# Changing a nanobody against an APOBEC-3A-like enzyme

The target is the DNA dC->dU-editing enzyme APOBEC-3A-like from Pteropus.

Target sequence: MLLSSGEKYRVTWYISWSPCFACVDEVVKFLREHKDVELIIFAARLYHSDILQYRQGLRKLHDAGVHVAIMSYYEFKHCLNDFVFHQGRSFCPWNDLNKNSKNLSNTLEDILQNQED

Starting nanobody, numbered sequentially rather than by an antibody scheme: EVQLVESGGGLVQAGGSLRLFCAASGFNLRRAVMSWLRQAPGKRREWVALIRTIRLIEYADSVKDRFTISRDNAKNTVSLQMNSLKPEDTAIYFCARLRYYSLYVDDEDYDYWGQGTQVTVSS

A model of the two together, with the target as the first chain:
Amino acid sequence: MLLSSGEKYRVTWYISWSPCFACVDEVVKFLREHKDVELIIFAARLYHSDILQYRQGLRKLHDAGVHVAIMSYYEFKHCLNDFVFHQGRSFCPWNDLNKNSKNLSNTLEDILQNQED
Amino acid sequence: EVQLVESGGGLVQAGGSLRLFCAASGFNLRRAVMSWLRQAPGKRREWVALIRTIRLIEYADSVKDRFTISRDNAKNTVSLQMNSLKPEDTAIYFCARLRYYSLYVDDEDYDYWGQGTQVTVSS
């Protein structure tokens, strides 16, 4: 991979599950070696957020410069419109999308704002 | 209770520099998403700068390369260094926290606001 000096690359990930702690370590290592990359992660679900090591992984990601957020209606709609062939159909959210997204966002916010460990 | 208190505003001549501070209490600033906004007389409030993480910092085009937002986690403060000031930078500057890690910077996306600090740039 050849990168021009002085350029910044903003990369957005749309993933089903937040990264595991081993994946977090690899992402952090990559970002330390490529300071021209800015990463945003939208996760649909939080992987093992009840386990301390996974919560610490999310904090480590943020502290390394990664913005982690929960996919909302807008992120799901964006993914459908730009990445999925849908034969002209409009995005049809499922009944609990907003409630689930809000609950997960509150959980993530608690993880990132609290230093409980 | 959450509070944001801006300071460091004042009168400065065009071409000069000024540093604004925003002191946060009632929450940990370390991982919060913070913005500076400004409102000039007779104009709508406009977004100026945003810090999401140490690596994700954004500026309005009108202040890019002149203003620098930074965060001091030990002091629980966000600052805005303003260089090469112009008369059109004259405004009340507000510090604000984004709601629930929103990617949008409209006024309704902020859950807490400071009272603002006046910056006046004379010609």

All structures and binding effects here are computed estimates, which only experiments could confirm.

## 1. What do Glu58Asp and Asp107Glu do together?

The pair is predicted to stabilize the complex, and this variant becomes the running best. In the binder's CDR2 loop, Glu58 lies against target Arg10 and forms a salt bridge with it. The shorter Asp keeps the bridge without the packing. Position 107 in CDR3 has no lasting target contact with either side chain, so the contacts do not explain the gain.

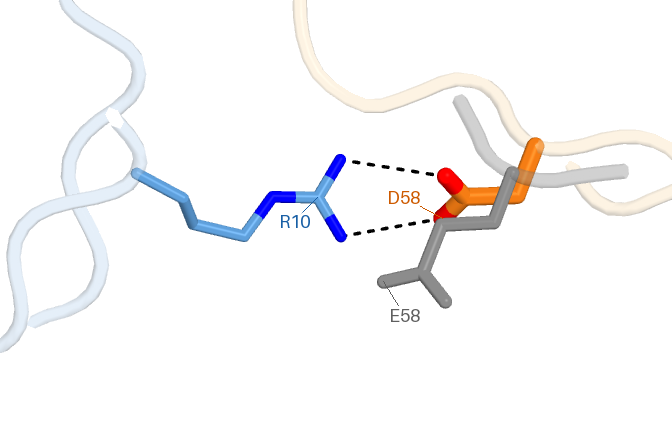
Glu58Asp beside target Arg10, with the old side chain in gray, the new one in orange and the target in blue. The close-ups each come from a single predicted structure, whose polar contacts are dashed; a bond that most other predictions lack is treated as absent in the text.

## 2. How does Arg52Leu fare?

Predicted affinity is far lower, and the change is dropped. Arg52 in CDR2 rests against target His67, and its backbone hydrogen-bonds to target His62. Leu removes the charge and shortens the side chain, but the variant has no reliable modelled pose, so the cause of the loss in this design is unclear.

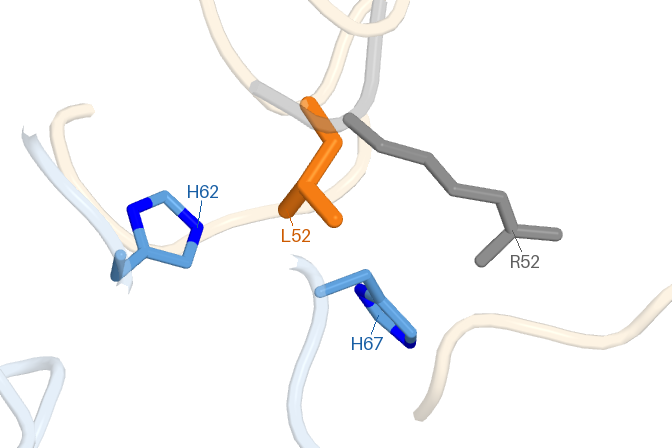
Arg52Leu with target His62 and His67.

## 3. What happens with Ile54Glu?

This variant is predicted to bind worse, so Ile54 stays. The CDR2 Ile only grazes target Asp63, Ala64 and Gly65, and Glu makes no consistent contact. A negative charge may be unwelcome so near the acidic Asp63.

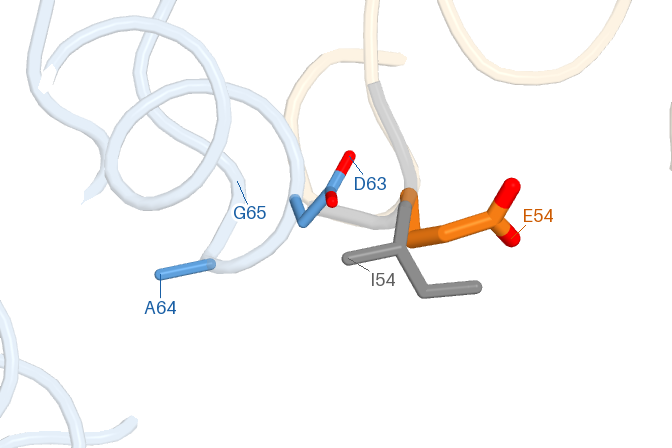
Ile54Glu near target Asp63, Ala64 and Gly65.

## 4. What is the effect of Arg55Gly?

The change is predicted to be very damaging and is discarded. Arg55 in CDR2 hydrogen-bonds to the target backbone at Leu31, His34, Lys35 and Val37, and lies against target Leu31, Lys35 and Gly65. The Gly variant cannot be placed with confidence. Losing the whole side chain probably removes that packing and bonding, and may also loosen the loop.

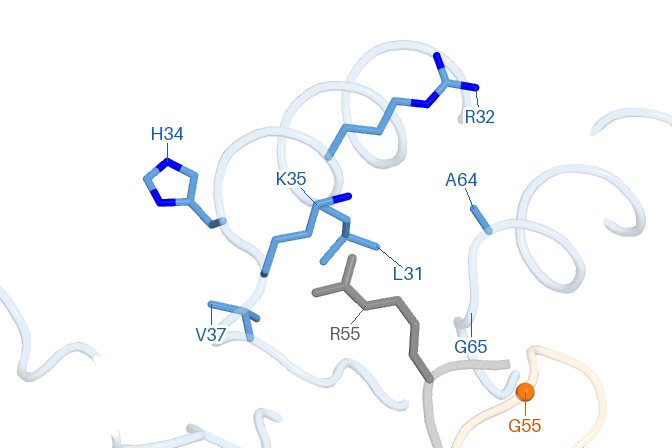
Arg55Gly with target Leu31, His34, Lys35, Val37 and Gly65.

## 5. What follows from Asn28Gly with Arg55Ser?

Predicted affinity is lower, and neither change is kept. In CDR1, Asn28 rests on target Gln115, whereas Gly only brushes target Gln113. Ser55 hydrogen-bonds to the backbone of target Gly65 but loses Arg's contacts from Leu31 to Val37. Ser may be too small for this site, though either change could contribute.

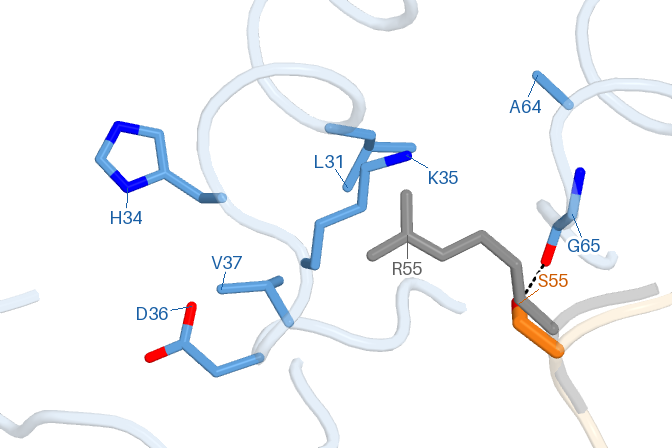
Arg55Ser with target Leu31, His34, Lys35, Val37 and Gly65.

## 6. How does Asp58Pro affect the complex?

It is predicted to destabilize the complex greatly, so Asp58 remains. Pro has no charge to replace Asp's salt bridge with target Arg10, and it also constrains the backbone. Either effect could matter, and there is no trustworthy pose to distinguish them.

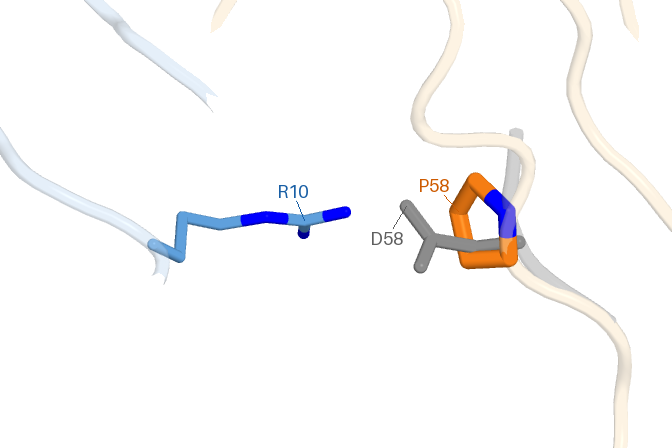
Asp58Pro beside target Arg10.

## 7. What do Phe27Ile and Arg55His do together?

The variant is predicted to bind far worse and is set aside. Phe27 in CDR1 only skims target Gln113, while Arg55 has extensive contacts with the target backbone. A short, rigid His ring may fit that site poorly, but the new pose is uncertain and Phe27Ile could also disturb its own loop.

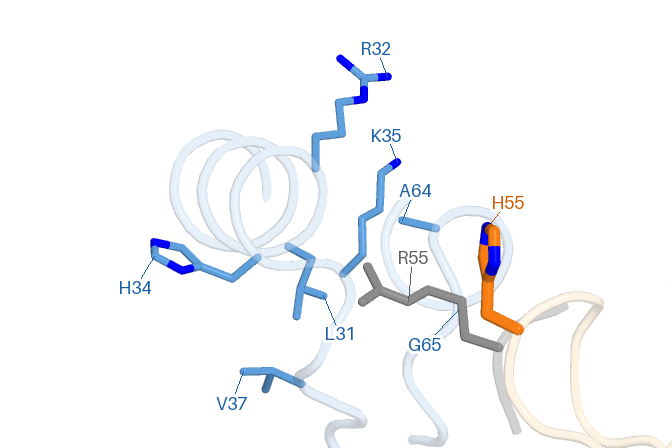
Arg55His with target Leu31, His34, Lys35, Val37 and Gly65.

## 8. How do Arg55Tyr and Tyr100Arg fare?

Together they are predicted to be highly damaging, and the running best stands. Tyr100 in CDR3 lies against target His67, Val68, Leu108, Glu109 and Leu112, and hydrogen-bonds to the Val68 backbone. Arg would bring charge to this partly hydrophobic patch, while Tyr55 would put a bulky ring where Arg bonds to the target backbone. No dependable pose emerges, and either change may be responsible.

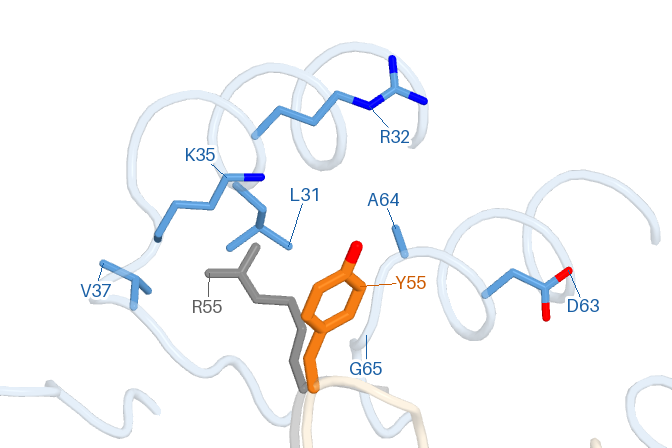
Arg55Tyr with target Leu31, Lys35, Val37 and Gly65.

## 9. What happens with Arg31His?

Predicted affinity is much lower, so Arg31 is retained. This CDR1 residue forms a salt bridge with target Asp63 and a hydrogen bond to the backbone of target Leu112. It also presses against target His62, Leu112 and Arg59, despite sharing Arg59's charge. The variant has no convincing pose; the shorter, mostly neutral His probably lacks the reach and charge for these contacts.

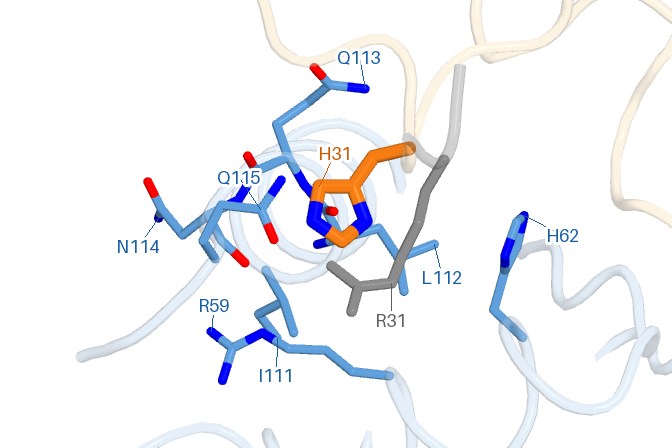
Arg31His with target Arg59, His62 and Leu112.

## 10. What is the effect of Ser102His?

The change is predicted to be advantageous and joins the running best. Ser102 in CDR3 has no stable partner on the target, whereas His reaches target Tyr74. Contact between the two rings plausibly helps.

The interface also shifts elsewhere. The backbone of binder Asn28 gains a hydrogen bond to target Gln113, binder Arg99 gains one to target Asn106, and binder Arg52 now lies near the like-charged target Arg10. Binder Tyr100 loses its packing with target His67 and Glu109 and its bond to Val68.

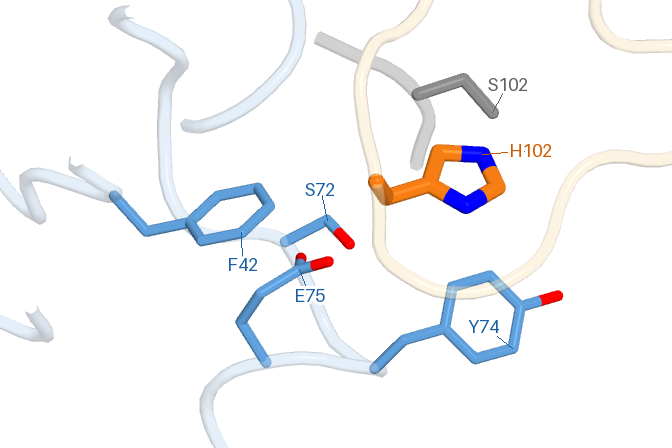
Ser102His with target Phe42, Ser72, Tyr74 and Glu75.

## 11. What follows from Arg52Tyr with Asp58Glu?

The pair is predicted to destabilize the complex severely and is dropped. In the running best, Arg52 leans on target His67 and Asp58 pairs with target Arg10; the variant's own contacts cannot be assigned reliably. Glu58 makes the same salt bridge in the starting design, so the bulky Tyr is the likelier cause, although it is not tested alone.

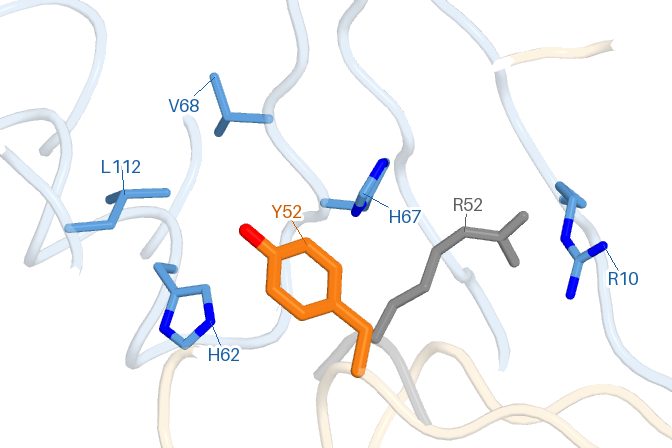
Arg52Tyr with target Arg10, His62 and His67.

## 12. How do Arg52Phe and Leu56Phe fare?

This variant is predicted to bind far worse, and neither change carries forward. Leu56 in CDR2 nestles among target Arg10, Glu38, Ile40 and His67, and Arg52 also touches His67. Two aromatic rings may crowd this shared surface, though the pose is too uncertain to show it.

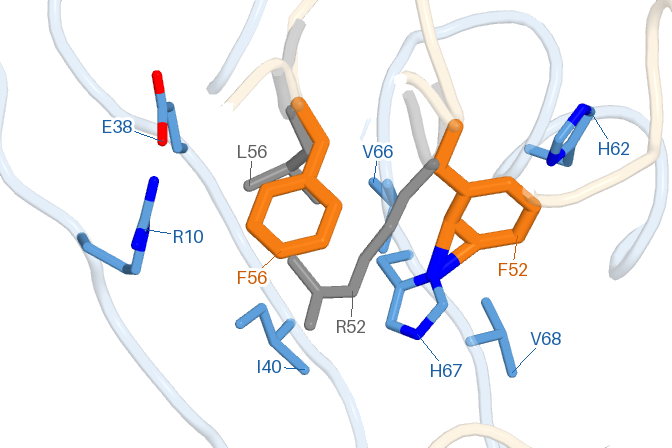
Leu56Phe and Arg52Phe with target Arg10, Glu38, Ile40, His62 and His67.

## 13. What do Ala32His and Leu56Arg do together?

They are predicted to be very damaging, leaving the running best unchanged. Ala32 in CDR1 makes only glancing contact with target Gln113, and His needs more room. Arg56 would replace Leu's hydrophobic contact with target Ile40 by a positive charge near target Arg10. Repulsion is plausible, but the variant has no settled pose and the two effects cannot be separated.

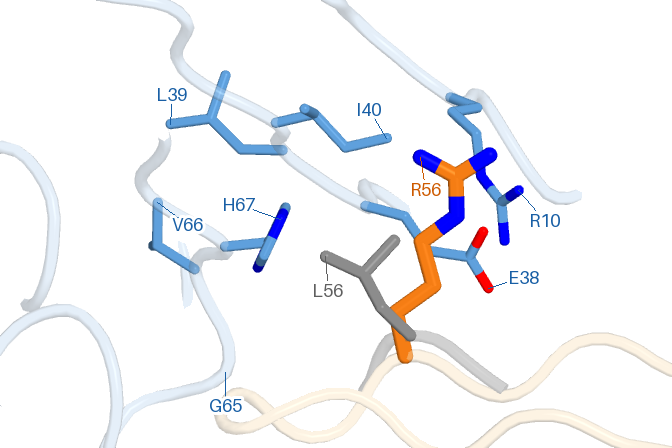
Leu56Arg with target Arg10, Glu38, Ile40 and His67.

## 14. What happens with Ala32Gly and Arg55Ile?

The pair is predicted to be tolerated, with about the same affinity, and is not adopted. Gly32 grazes target Gln113 just as Ala does. Ile55 gives up Arg's hydrogen bonds but sits against target Glu38 and Gly65, while binder Tyr104 gains contact with target Tyr74. The new packing may offset the lost bonds, which appear dispensable in this combination.

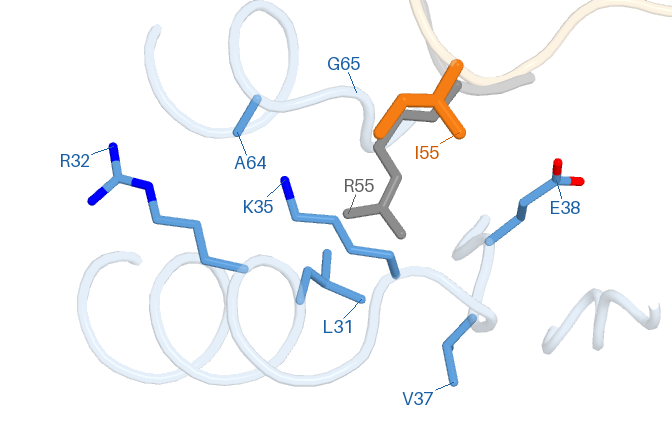
Arg55Ile with target Leu31, Lys35, Val37, Glu38 and Gly65.

## 15. What is the effect of Arg31Tyr with Ala32Tyr?

Predicted affinity is far lower, and both changes are discarded. Tyr31 lies against target His62, Leu112 and Gln113 and hydrogen-bonds to Gln115. Tyr32 both touches and hydrogen-bonds to target Glu109 and Gln113, and the backbone of binder Arg30 gains a bond to target His62.

However, Arg31's salt bridge to target Asp63 disappears, along with its bonds to the target backbone at Leu112 and Asn114. These may be worth more than all the new contacts, though Tyr32 could carry its own cost.

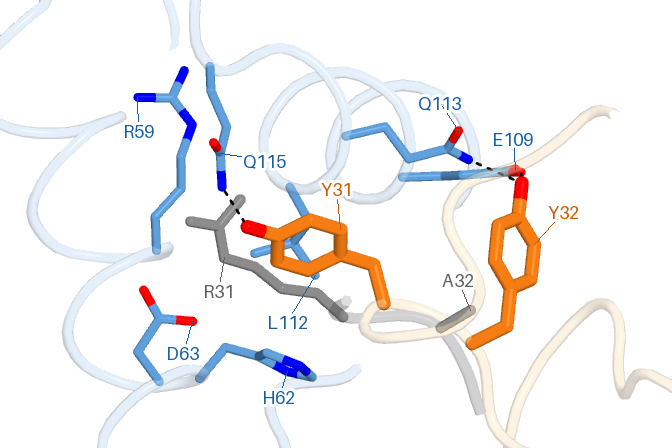
Arg31Tyr and Ala32Tyr with target His62, Asp63, Glu109, Leu112, Gln113 and Gln115.

## 16. How do Arg52Leu and Asp111Ala fare?

The variant is predicted to bind better and becomes the running best. Leu52 keeps the contact with target His67, hydrogen-bonds through its backbone to target His62, and removes a positive charge near target Arg10. Position 111 in CDR3 has no persistent target contact before or after.

Elsewhere, binder Arg97 gains a salt bridge with target Glu109, and binder Leu103 meets target Tyr74. Binder Tyr101 trades target Ala69 for Ile40, and binder Arg99 loses its bond to target Asn106.

Arg52Leu alone is predicted to be very damaging in variant 2, so context seems to matter. The difference could come from Asp111Ala, perhaps by freeing Arg97, or from the His102 adopted in between.

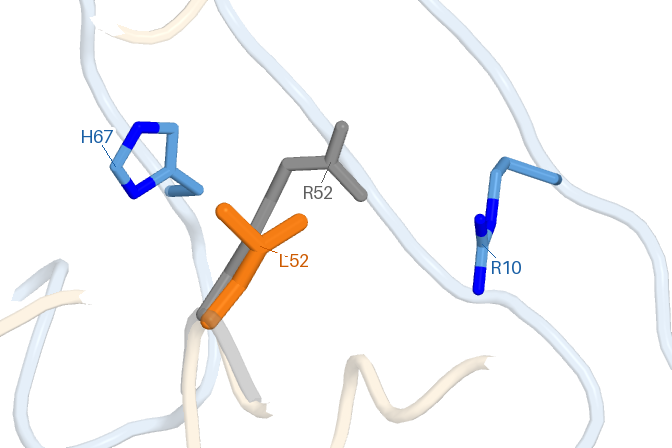
Arg52Leu with target Arg10 and His67.

## 17. What follows from Arg31Glu with Ala32Gly?

The pair is predicted to destabilize the complex greatly and is not kept. Glu31 would face target Asp63 with a like charge where Arg makes a salt bridge, and no reliable pose results. Ala32 only brushes target Gln113, and Gly there is predicted to be tolerated in variant 14, so the charge reversal is the likelier cause.

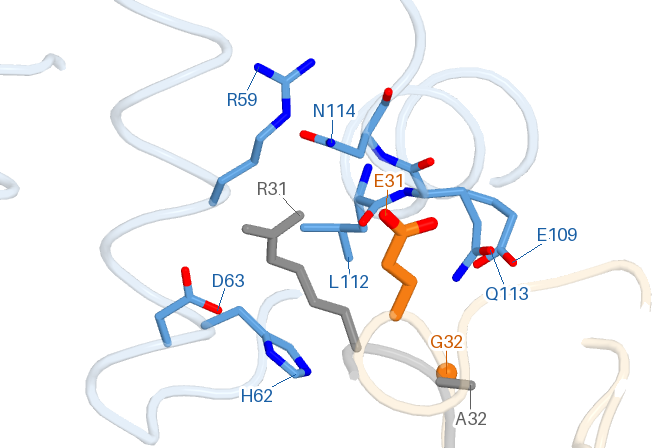
Arg31Glu and Ala32Gly with target Arg59, His62, Asp63, Leu112 and Gln113.

## What this target wants from a binder

The best design overall is variant 16, which carries Arg52Leu, Glu58Asp, Ser102His, Asp107Glu and Asp111Ala. It is predicted to bind far better than the starting nanobody, with moderate confidence in the modelled interface.

Final sequence: EVQLVESGGGLVQAGGSLRLFCAASGFNLRRAVMSWLRQAPGKRREWVALILTIRLIDYADSVKDRFTISRDNAKNTVSLQMNSLKPEDTAIYFCARLRYYHLYVDEEDYAYWGQGTQVTVSS

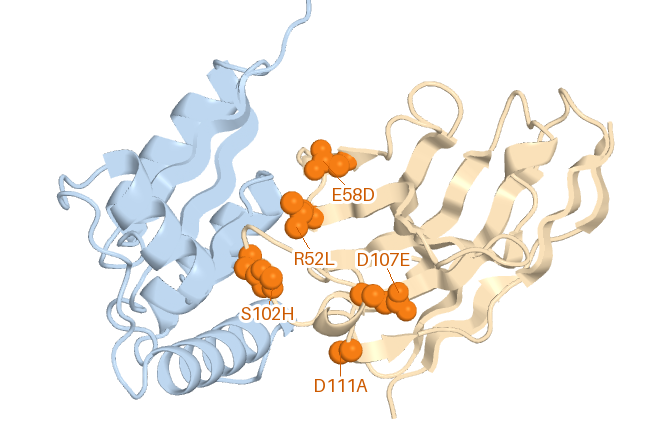
The final complex, with the target in pale blue, the binder in pale orange and the changed side chains as orange spheres.

In CDR1, the predictions favor a long, positive side chain at position 31, where Arg joins binder Arg30 in pairing with target Asp63 and also reaches target His62 and Leu112.

In CDR2, they favor an acidic residue at 58 for target Arg10, and Leu56 against target Ile40 and His67. Binder Thr53, never varied, bonds to the backbone of target Gly65. Position 55 suits Arg for its bonds to the target backbone, although Ile is comparable alongside Gly32. Leu52 is favored only in the design that also has His102 and Ala111.

In CDR3, the predictions favor His102 against target Tyr74, the only gain traced to a single change. Around it, binder Tyr101 covers target Ile40, Phe42 and His67, and binder Leu103 meets target Tyr74, Glu75 and His78. Binder Tyr100 bonds to target Asn106, and binder Arg97 pairs with target Glu109.

The predictions disfavor His31, Glu54, Gly55 and Pro58 in the binder. With less certainty, because the changes come in pairs, they also disfavor Tyr or Glu at 31, aromatic rings at 52, 55 or 56, Ser at 55, and Arg at 56 or 100.